# What a glucose-PTS IIA protein asks of a small helical binder

Our target was the IIA component of the glucose subfamily of the PTS system, from Erysipelotrichales; the sequence may be one domain of a longer protein. Bacteria use this system to couple sugar uptake to phosphorylation.

Target sequence: MPERVNIMFVKLRKKKQMHMNAVVSGEQLPAENIKDEIFAQQLLGKTFAIKPQDDMITAPVSGTLEVLYPTGHAFAIRMENGAGVLVHIGIDTVSLKGKGFQIFCKQGDKVKQDQPIVRCNVENLVAEGYDMTVMMIVTQLPADAKDVSFISKRNISQGDAVGTFV

The binder was a 68-residue minibinder with three helices.

Starting design: QELSEENEKNVKKLKKAIKLLVKKNGLSEEEYDKQVEKLYEMARENKDPSEWKREFIKYLFDEFIGRQ

Here is the predicted structure of the unmutated complex.
């Protein structure tokens, strides 16, 4: 039944496009171990955290870059389905005032999943004493979802599918 | 005007976030009350959580960035 196989393949492809991808390679950190109470308690939304092992931070989803701080430490994407995803790079890194961050986009840009947004000098900033934990926060669910499901895996590669709306 | 169940849950979490931000920045209970009033204002004036919640989170980041 070729048509039945084709329909199944289309459904699998649409599910894959709804995935949230890892924004950086590194090790997953359980949210409760984030060294900031607001993020650790997931008060802004369900949170996936990575201790980064690379400098490039990419878009977890396609959408509109609704927020991009000029410091580069955080950005937020609004998906076409109404979902909101916030990426916060490091703890207290707003105080760097852009030191160590290079921005590749501007606020209002339409961005594609896995597109470079910000590069930060992770190794140098860690050497200076900064906690560079990267947090991907679902600030708003799409209308058709009740929750977010994140994978549990020690080693994460940038671009890995790490979350879905359920 | 009454808040929906979803908006009540969001407001509860964001009130806790405000409390932690006020404490972290050494600010008074008067500042906490002011920010909570803003939170309720935005939640009551907007029926769609996807609009007011994201906007309030951005407001919090802008407000506390500007105070540091």
């Amino acid at each position: 039944m070729p048509e039945r196989v084709n329909i199944m393949f289309v459904k699998l492809r649409k599910k894959k496009q709804m995935h949230m991808n890892a924004v950086v390679s590194g090790e997953q950190l359980p949210a409760e171990n984030i060294k900031d109470e607001i993020f650790a308690q997931q008060l802004l939304g369900k949170t996936f955290a990575i201790k980064p092992q690379d400098d490039m931070i990419t878009a977890p989803v396609s959408g509109t870059l609704e927020v991009l701080y000029p410091t580069g430490h955080a950005f937020a994407i609004r998906m076409e389905n109404g979902a909101g995803v916030l990426v916060h790079i490091g703890i207290d890194t707003v105080s760097l005032k852009g030191k160590g961050f290079q921005i590749f986009c501007k606020q209002g840009d339409k961005v594609k999943q896995d597109q470079p947004i910000v590069r930060c000098n992770v190794e140098n900033l860690v050497a200076e004493g900064y906690d560079m934990t990267v947090m991907m926060i679902v600030t708003q669910l799409p209308a058709d979802a009740k929750d977010v499901s994140f994978i549990s895996k020690r080693n994460i590669s940038q671009g890995d599918a790490v979350g879905t709306f359920v | 005007q009454e808040l929906s169940e979803e908006n009540e849950k969001n407001v509860k979490k964001l009130k806790k976030a405000i409390k932690l931000l006020v404490k972290k920045n050494g600010l008074s209970e008067e500042e906490y009350d002011k920010q909570v009033e803003k939170l309720y204002e935005m939640a009551r004036e907007n029926k769609d959580p996807s609009e007011w919640k994201r906007e309030f989170i951005k407001y919090l980041f802008d407000e506390f960035i500007g105070r540091q």

Structures and outcomes alike were computed, not measured: each binding effect is a prediction, obtained by scoring a modelled interface.

In the starting model, helices 1 and 3 of the binder did the work. On helix 1, Lys13, Lys16 and Ala17 lay against target Leu43, while Leu20 and Leu21 met target Ile38. Lys24 formed salt bridges with target Asp36 and Asp92. On helix 3, Phe61 sat among target Leu44, Tyr69, Leu86 and His88, with Ile57 beside it on Leu44 and Thr139. Arg54 paired with target Glu66, though another positive charge, target Arg78, was close by. Lys53 hydrogen-bonded to the backbone of target Thr139, and Ile65 touched target Val94. This was our first template.

## 1. Arginine in place of Ala17

This candidate put arginine in place of Ala17, midway along helix 1. The model suggests that the substitution left affinity for the target far lower than before, so the template stayed. Ala17 had rested its small side chain on target Leu43. The arginine complex could not be modelled with confidence, so its new contacts are unknown. A likely reason is that a long, charged side chain suited this greasy spot poorly.

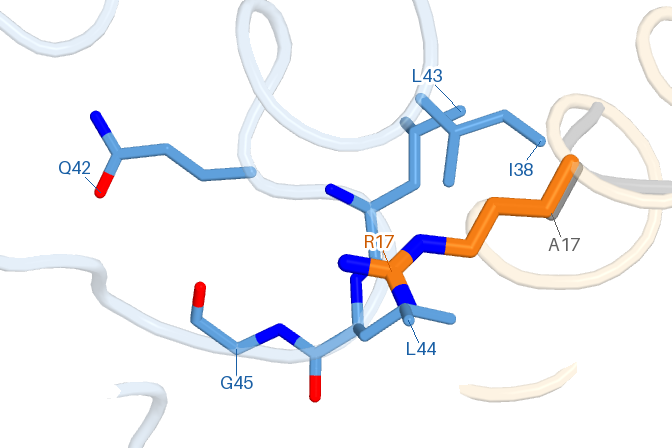
Arginine in place of Ala17, laid onto the earlier design's pose, with the old side chain in gray, the new one in orange and target residues including Leu43 and Leu44 in blue. Throughout, dashed lines are the polar contacts of just the one model drawn; a bond that most other predictions lack is treated as absent in the text.

## 2. Isoleucine in place of Leu21

Next came isoleucine in place of Leu21, one turn further along helix 1. One would expect this variant, compared with the template, to bind the target about as tightly; it was not carried forward. Leu21 had touched target Ile38, and so did its replacement. The two side chains are equally greasy and similar in size, which probably explains the result. Phe61 also picked up target Phe39, with no clear gain.

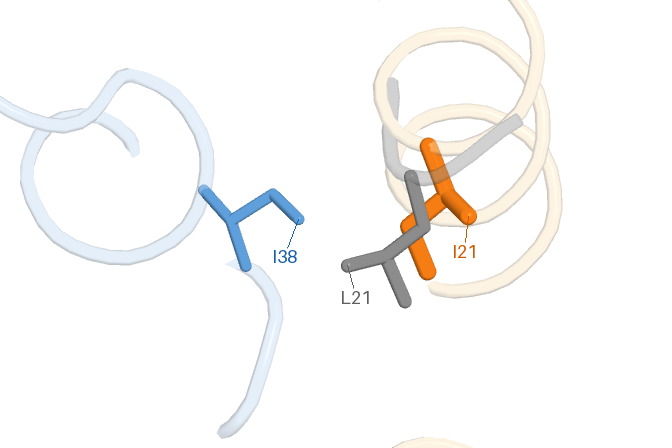
Isoleucine in place of Leu21, near target Ile38.

## 3. Methionine in place of Leu21, aspartate in place of Pro49, alanine in place of Phe61

This candidate combined a helix 1 substitution, methionine for Leu21, with two on helix 3: aspartate for Pro49 and alanine for Phe61. The trio was likely a large setback for predicted binding, and the template stood. Met21 kept target Ile38 and added Leu44. Ala61, however, lost the side-chain contacts with Leu44, Tyr69, Leu86 and His88, keeping only a backbone hydrogen bond to Tyr69. Contacts from Ser50 and Lys53 went too. The lost aromatic bulk is a plausible cause, but the three changes were not separated.

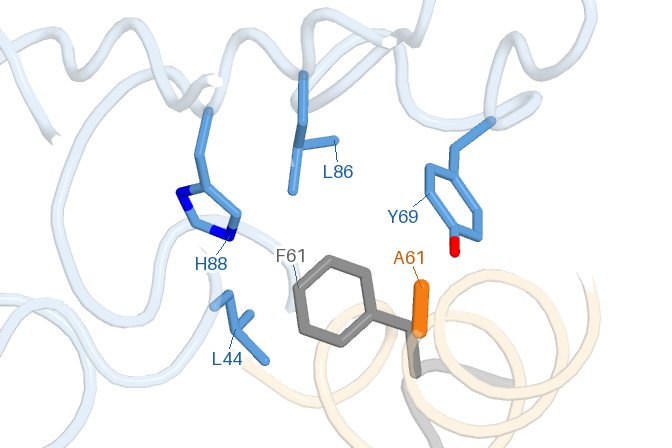
Alanine in place of Phe61, with target Leu44, Tyr69, Leu86 and His88.

## 4. Glutamine in place of Leu14

Here glutamine stood in place of Leu14 on helix 1. The model suggests that the substitution left affinity for the target far lower than before, and the template was kept. Leu14 had only grazed target Leu43 and Leu44, and the new complex had no reliable placement. Perhaps a polar side chain was unwelcome beside two leucines, though such slight contact does not fully explain so large a loss.

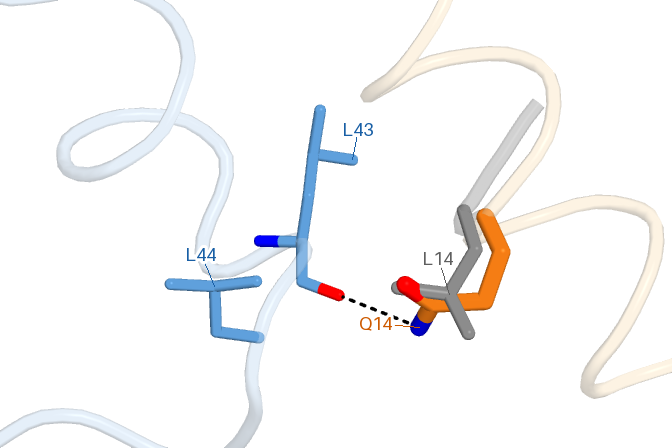
Glutamine in place of Leu14, with target Leu43 and Leu44.

## 5. Leucine in place of Ala17, valine in place of Phe61, tyrosine in place of Gln68

This candidate carried leucine for Ala17 on helix 1, valine for Phe61 on helix 3 and tyrosine for Gln68 in the tail. One would expect it, compared with the template, to bind the target far more weakly; nothing was carried forward. Leu17 reached target Ile38, Leu43 and Leu44, and Tyr68 found Phe39. But Val61 only brushed Leu44 and Tyr69, the binder shifted, and Arg54 lost its salt bridge with Glu66. The new greasy contacts apparently did not make up for those losses, whichever substitution caused them.

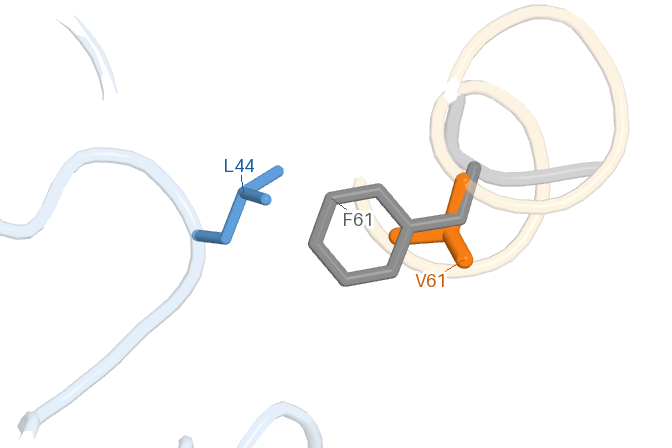
Valine in place of Phe61, with the old binder laid onto the new pose, near target Leu44.

## 6. Alanine in place of Lys53

Now a single substitution on helix 3: alanine in place of Lys53. It was likely a large setback for predicted binding, and the template did not change. Lys53 had hydrogen-bonded through its side chain to the backbone of target Thr139. Alanine cannot do that, and no lasting contact replaced it. Arg54 also came away from target Arg78. Losing the polar contact is the simplest explanation.

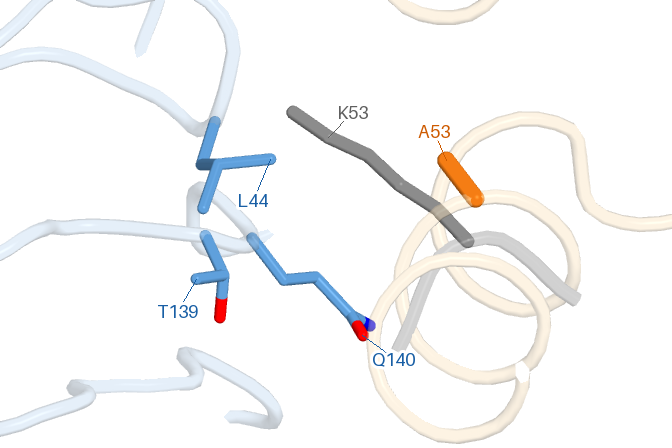
Alanine in place of Lys53, with target Leu44, Thr139 and Gln140.

## 7. Tyrosine in place of Lys13, valine in place of Leu21, glutamate in place of Lys53

This candidate had tyrosine for Lys13 and valine for Leu21 on helix 1, plus glutamate for Lys53 on helix 3. The model suggests that the trio left affinity for the target far lower than before, so the template remained. The old residues had met target Leu43, Ile38 and Thr139 respectively. No trustworthy arrangement emerged for the new ones. Reversing the charge at Lys53 may have hurt, but the blame cannot be assigned.

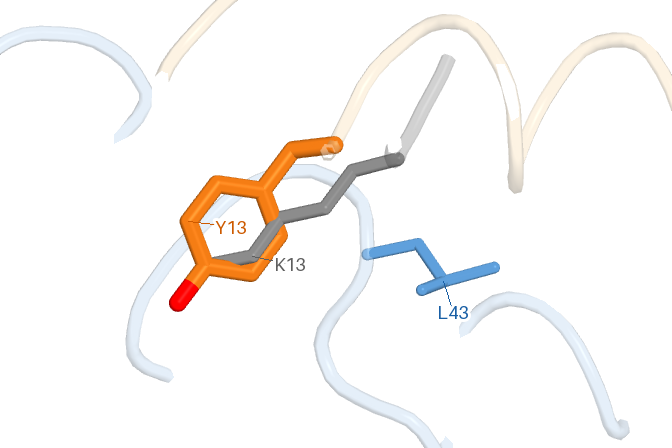
Tyrosine in place of Lys13, near target Leu43.

## 8. Aspartate in place of Asn7

Near the start of helix 1, aspartate went in place of Asn7. One would expect this variant, compared with the template, to bind the target more tightly, by a plain margin, and it became the new template. Neither residue had any lasting contact with the target. The substitution added a negative charge, but the contacts do not explain the predicted gain.

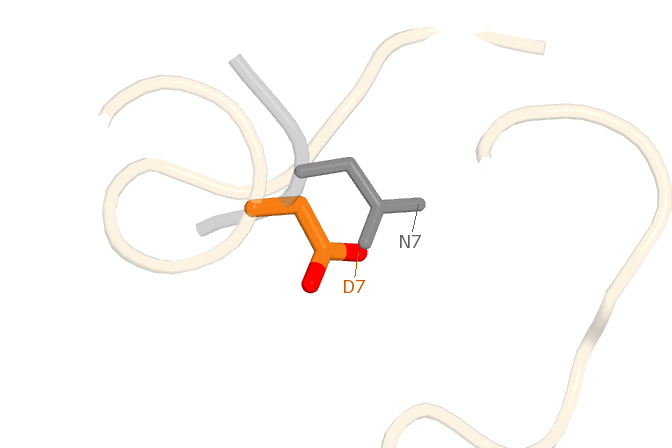
Aspartate in place of Asn7, with no target residue close enough to be drawn.

## 9. Histidine in place of Pro49, methionine in place of Glu51, proline in place of Lys53

Three substitutions fell at the start of helix 3: histidine for Pro49, methionine for Glu51 and proline for Lys53. Together they were likely a large setback for predicted binding, and the aspartate-7 template stayed. In that template, Glu51 formed a salt bridge with target Arg78, and Lys53 hydrogen-bonded to the backbones of Leu44 and Thr139. Neither methionine nor proline has a side chain able to replace those interactions. The new complex was too uncertain to read further.

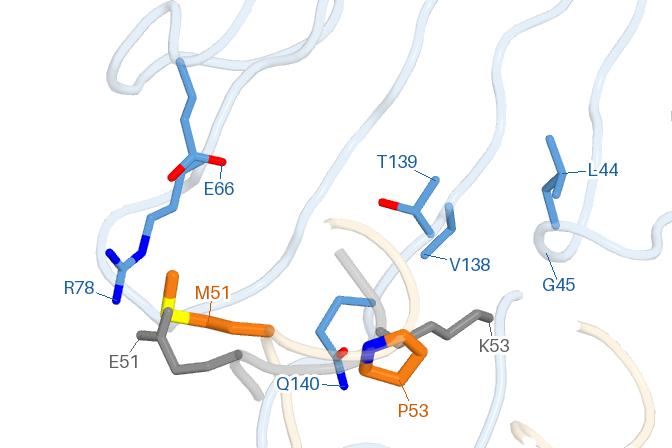
Proline in place of Lys53 and methionine in place of Glu51, laid onto the earlier design's pose, with target residues including Arg78 and Thr139.

## 10. Glycine in place of Ser50, serine in place of Lys53, asparagine in place of Gln68

This candidate paired two helix 3 substitutions, glycine for Ser50 and serine for Lys53, with asparagine for Gln68 in the tail. The model suggests that they left affinity for the target about where it was, and they were not carried forward. Gly50 and Ser53 made only slight contact with target Gln140 and Thr139, and Glu51 lost its salt bridge with Arg78. Arg54, meanwhile, gained Thr139 and a hydrogen bond to Gln140, which may have balanced the losses.

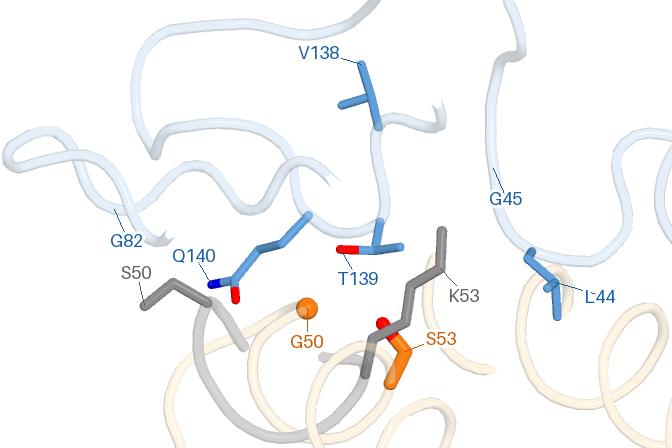
Serine in place of Lys53 and glycine in place of Ser50, with target residues including Thr139 and Gln140.

## 11. Lysine in place of Leu20, glutamate in place of Lys24, alanine in place of Glu51

Here lysine replaced Leu20 and glutamate replaced Lys24 on helix 1, while alanine replaced Glu51 on helix 3. One would expect this variant, compared with the template, to bind the target far more weakly; the template held. Leu20 had lain on target Glu37 and Ile38, and Lys24 had paired with Asp36 and Asp92. A glutamate facing those aspartates would be repelled, a likely contributor, though the model gave no dependable pose and the trio was not split.

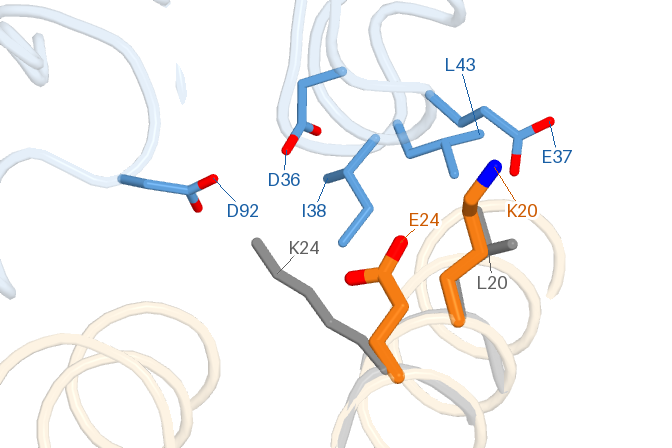
Lysine in place of Leu20 and glutamate in place of Lys24, laid onto the earlier design's pose, with target residues including Asp36, Ile38 and Asp92.

## 12. Glycine in place of Ser50, methionine in place of Ile65, asparagine in place of Gln68

Glycine for Ser50 and asparagine for Gln68 came back, now with methionine in place of Ile65 near the end of helix 3. The combination was likely an improvement in predicted binding, a plain one, and all three became part of the template. Ile65 had touched target Val94; Met65 lay on Phe39 instead, and its backbone hydrogen-bonded to His73. Arg54 gained a hydrogen bond to Gln140, while Glu51 and Lys53 lost theirs to the target. Methionine's greasy reach may have helped, but the trio shares the credit.

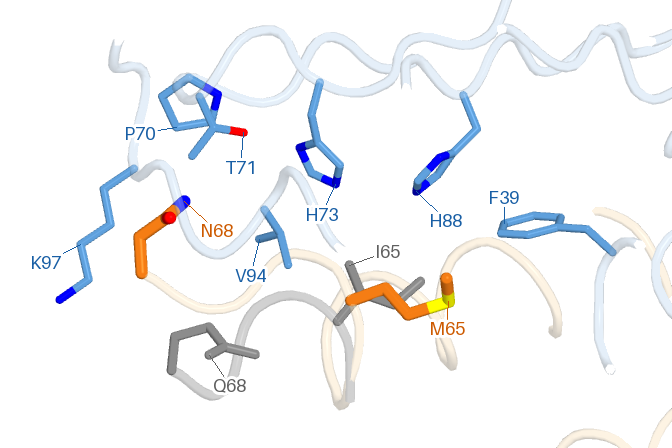
Methionine in place of Ile65 and asparagine in place of Gln68, with target residues including Phe39, His73 and Lys97.

## 13. Alanine in place of Lys53

Alanine in place of Lys53 was tried again, on the new template. The model suggests that the substitution left affinity for the target far lower than before, and the lysine was kept. This time Lys53 had made only light contact with target Leu44, Gly45, Val138 and Thr139, and alanine made none that lasted. Loss of the long, charged side chain is the likely cause, though the faint contacts leave the size of the drop unexplained.

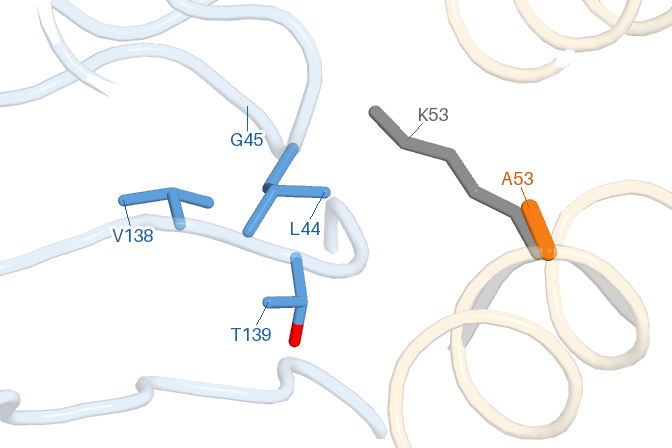
Alanine in place of Lys53 on the new template, with target Leu44, Gly45, Val138 and Thr139.

## 14. Histidine in place of Lys13, histidine in place of Ala17, leucine in place of Met65

This candidate placed histidines for Lys13 and Ala17 on helix 1 and leucine for Met65 on helix 3. One would expect it, compared with the template, to bind the target far more weakly, so the template stood. Lys13 and Ala17 had both rested on target Leu43, and Met65 on Phe39. The new complex had no reliable pose. Bulkier, more polar histidine at Ala17 may have fitted poorly, but the three effects remain tangled.

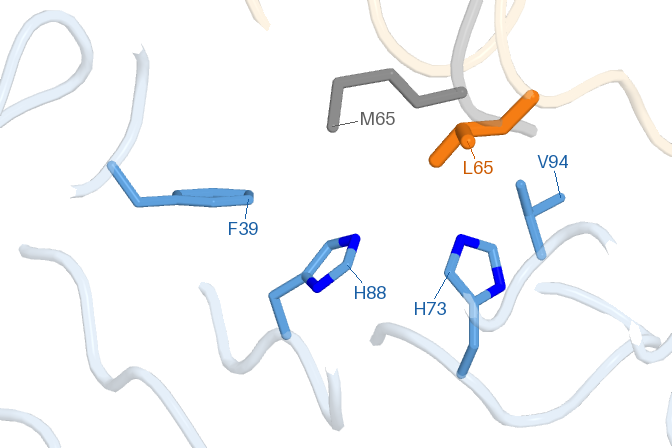
Leucine in place of Met65, laid onto the earlier design's pose, with target Phe39, His73, His88 and Val94.

## 15. Aspartate in place of Gln35

On helix 2, aspartate went in place of Gln35. It was likely a wash for predicted binding, and it was not carried forward. Neither side chain had lasting contact with the target, which fits the small effect. Elsewhere, Lys53 settled onto Thr139 while Arg54 drew off Gln140.

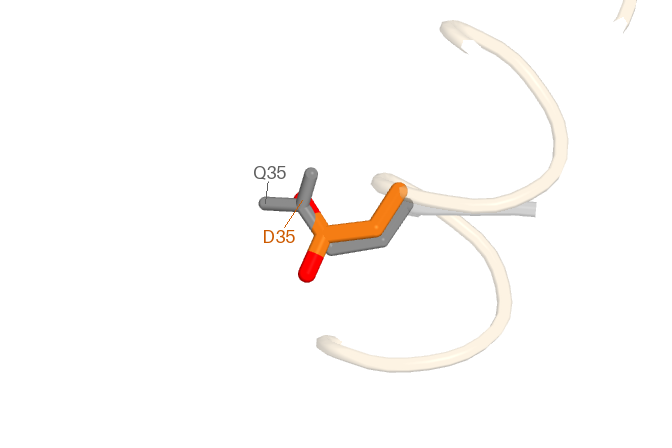
Aspartate in place of Gln35, with no target residue close enough to be drawn.

## 16. Threonine in place of Ser4, valine in place of Ile57, lysine in place of Asn68

Threonine replaced Ser4 before helix 1, valine replaced Ile57 on helix 3 and lysine replaced Asn68 in the tail. The model suggests that the trio left affinity for the target about where it was, and the template stayed. Val57 kept both of isoleucine's contacts, target Leu44 and Thr139, as might be expected of another greasy, branched side chain. Residue 68 remained at the fringe, and position 4 stayed clear of the target.

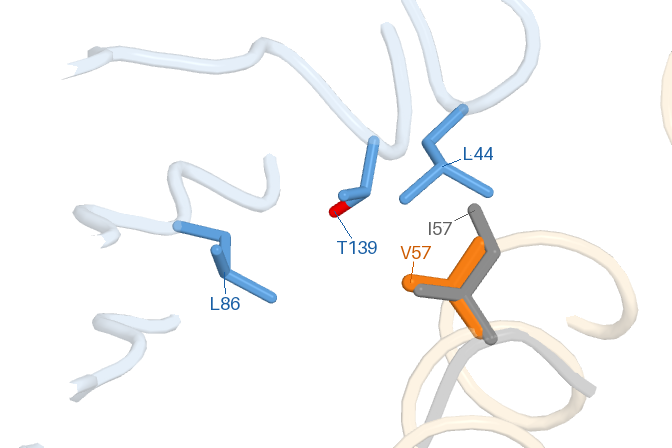
Valine in place of Ile57, with target Leu44, Leu86 and Thr139.

## 17. Threonine in place of Ser4

Threonine in place of Ser4 was then tested alone. One would expect this variant, compared with the template, to bind the target about as tightly; serine was retained. Neither residue made lasting contact with the target, so a neutral prediction is unsurprising.

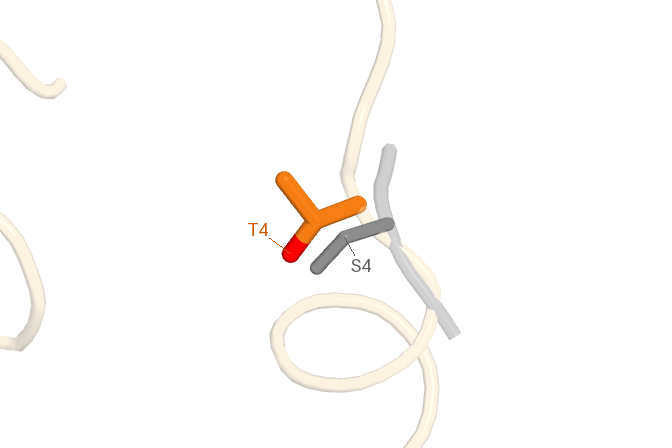
Threonine in place of Ser4, with no target residue close enough to be drawn.

## 18. Arginine in place of Lys13, aspartate in place of Glu51, threonine in place of Lys53

This candidate took arginine for Lys13 on helix 1, with aspartate for Glu51 and threonine for Lys53 on helix 3. Together they were likely a wash for predicted binding, and none was carried forward. Arg13 hydrogen-bonded to the backbone of target Leu43, Asp51 to Gln140 and Thr53 to the backbone of Thr139. Met65 lost its backbone hydrogen bond to His73. The first two substitutions kept their charge, and all three new side chains could form polar contacts, which may be why the set held level.

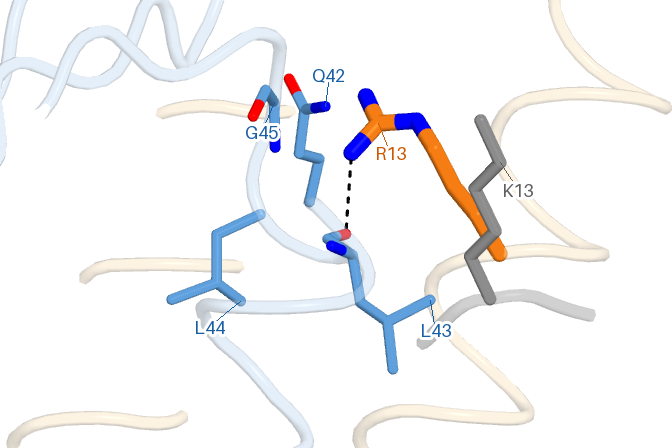
Arginine in place of Lys13, with target Gln42, Leu43, Leu44 and Gly45.

## 19. Alanine in place of Lys53, methionine in place of Phe61, aspartate in place of Asn68

Alanine for Lys53 returned, joined by methionine for Phe61 on helix 3 and aspartate for Asn68 in the tail. The model suggests that the trio left affinity for the target about where it was, so the template was unchanged. Ala53 again had no lasting contact. Met61 kept target Tyr69 and Leu86 but lost Leu44 and His88, while Asp68 formed a salt bridge with Lys97. That new pairing of opposite charges may have offset the losses, though nothing here isolates it.

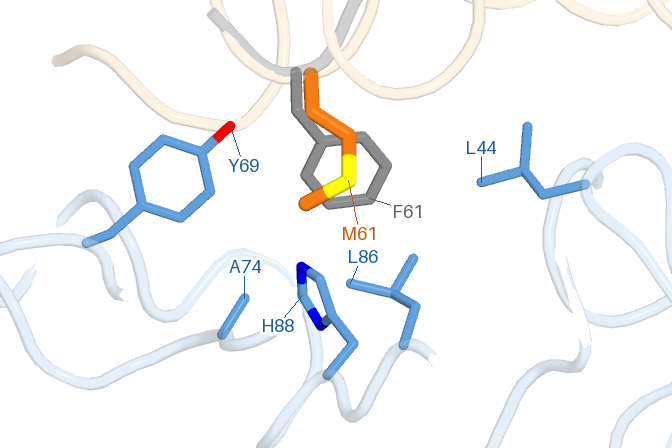
Methionine in place of Phe61, with target Leu44, Tyr69, Ala74, Leu86 and His88.

## The best design

The best design was the template set by candidate 12. It differs from the start by aspartate at 7, glycine at 50, methionine at 65 and asparagine at 68. It was predicted to bind far more tightly than the starting design, with a confidently modelled interface.

Final design: QELSEEDEKNVKKLKKAIKLLVKKNGLSEEEYDKQVEKLYEMARENKDPGEWKREFIKYLFDEFMGRN

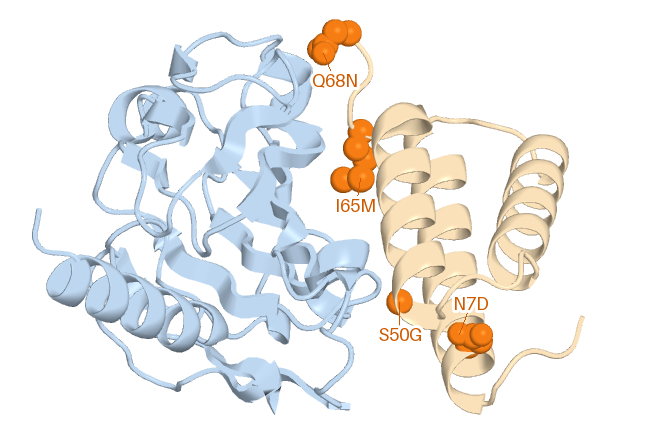
The whole final complex, with the target in pale blue, the binder in pale orange and the side chains that differ from the start as orange spheres.

## What this target wants from a binder

The predictions favor a greasy, close-fitting face on helix 1. Position 17 should stay small: arginine alone was predicted far worse, and leucine and histidine appeared only in groups that fared equally badly. Leucine suits position 14, where glutamine was costly, and position 21, where isoleucine served as well. Position 24 wants a positive charge opposite target Asp36 and Asp92; the acidic swap there failed in company, so that lesson is less certain.

On helix 3, position 61 wants a large greasy side chain amid target Leu44, Tyr69, Leu86 and His88. Alanine and valine came in groups with large predicted losses, whereas methionine came in one that held level. Isoleucine or valine seems to serve at 57, and methionine at 65 is promising but not proven alone.

Position 53 calls for care. Lysine is the safe choice, since alanine alone was twice predicted far worse, yet serine, threonine and even alanine held level within particular groups. Arg54, never varied, kept its pairing with target Glu66 in the best design.

What to avoid, then, is bulk or charge at 17, a polar side chain at 14, and a lone alanine at 53. Position 7 is a reminder that a predicted gain can come with no contact to explain it.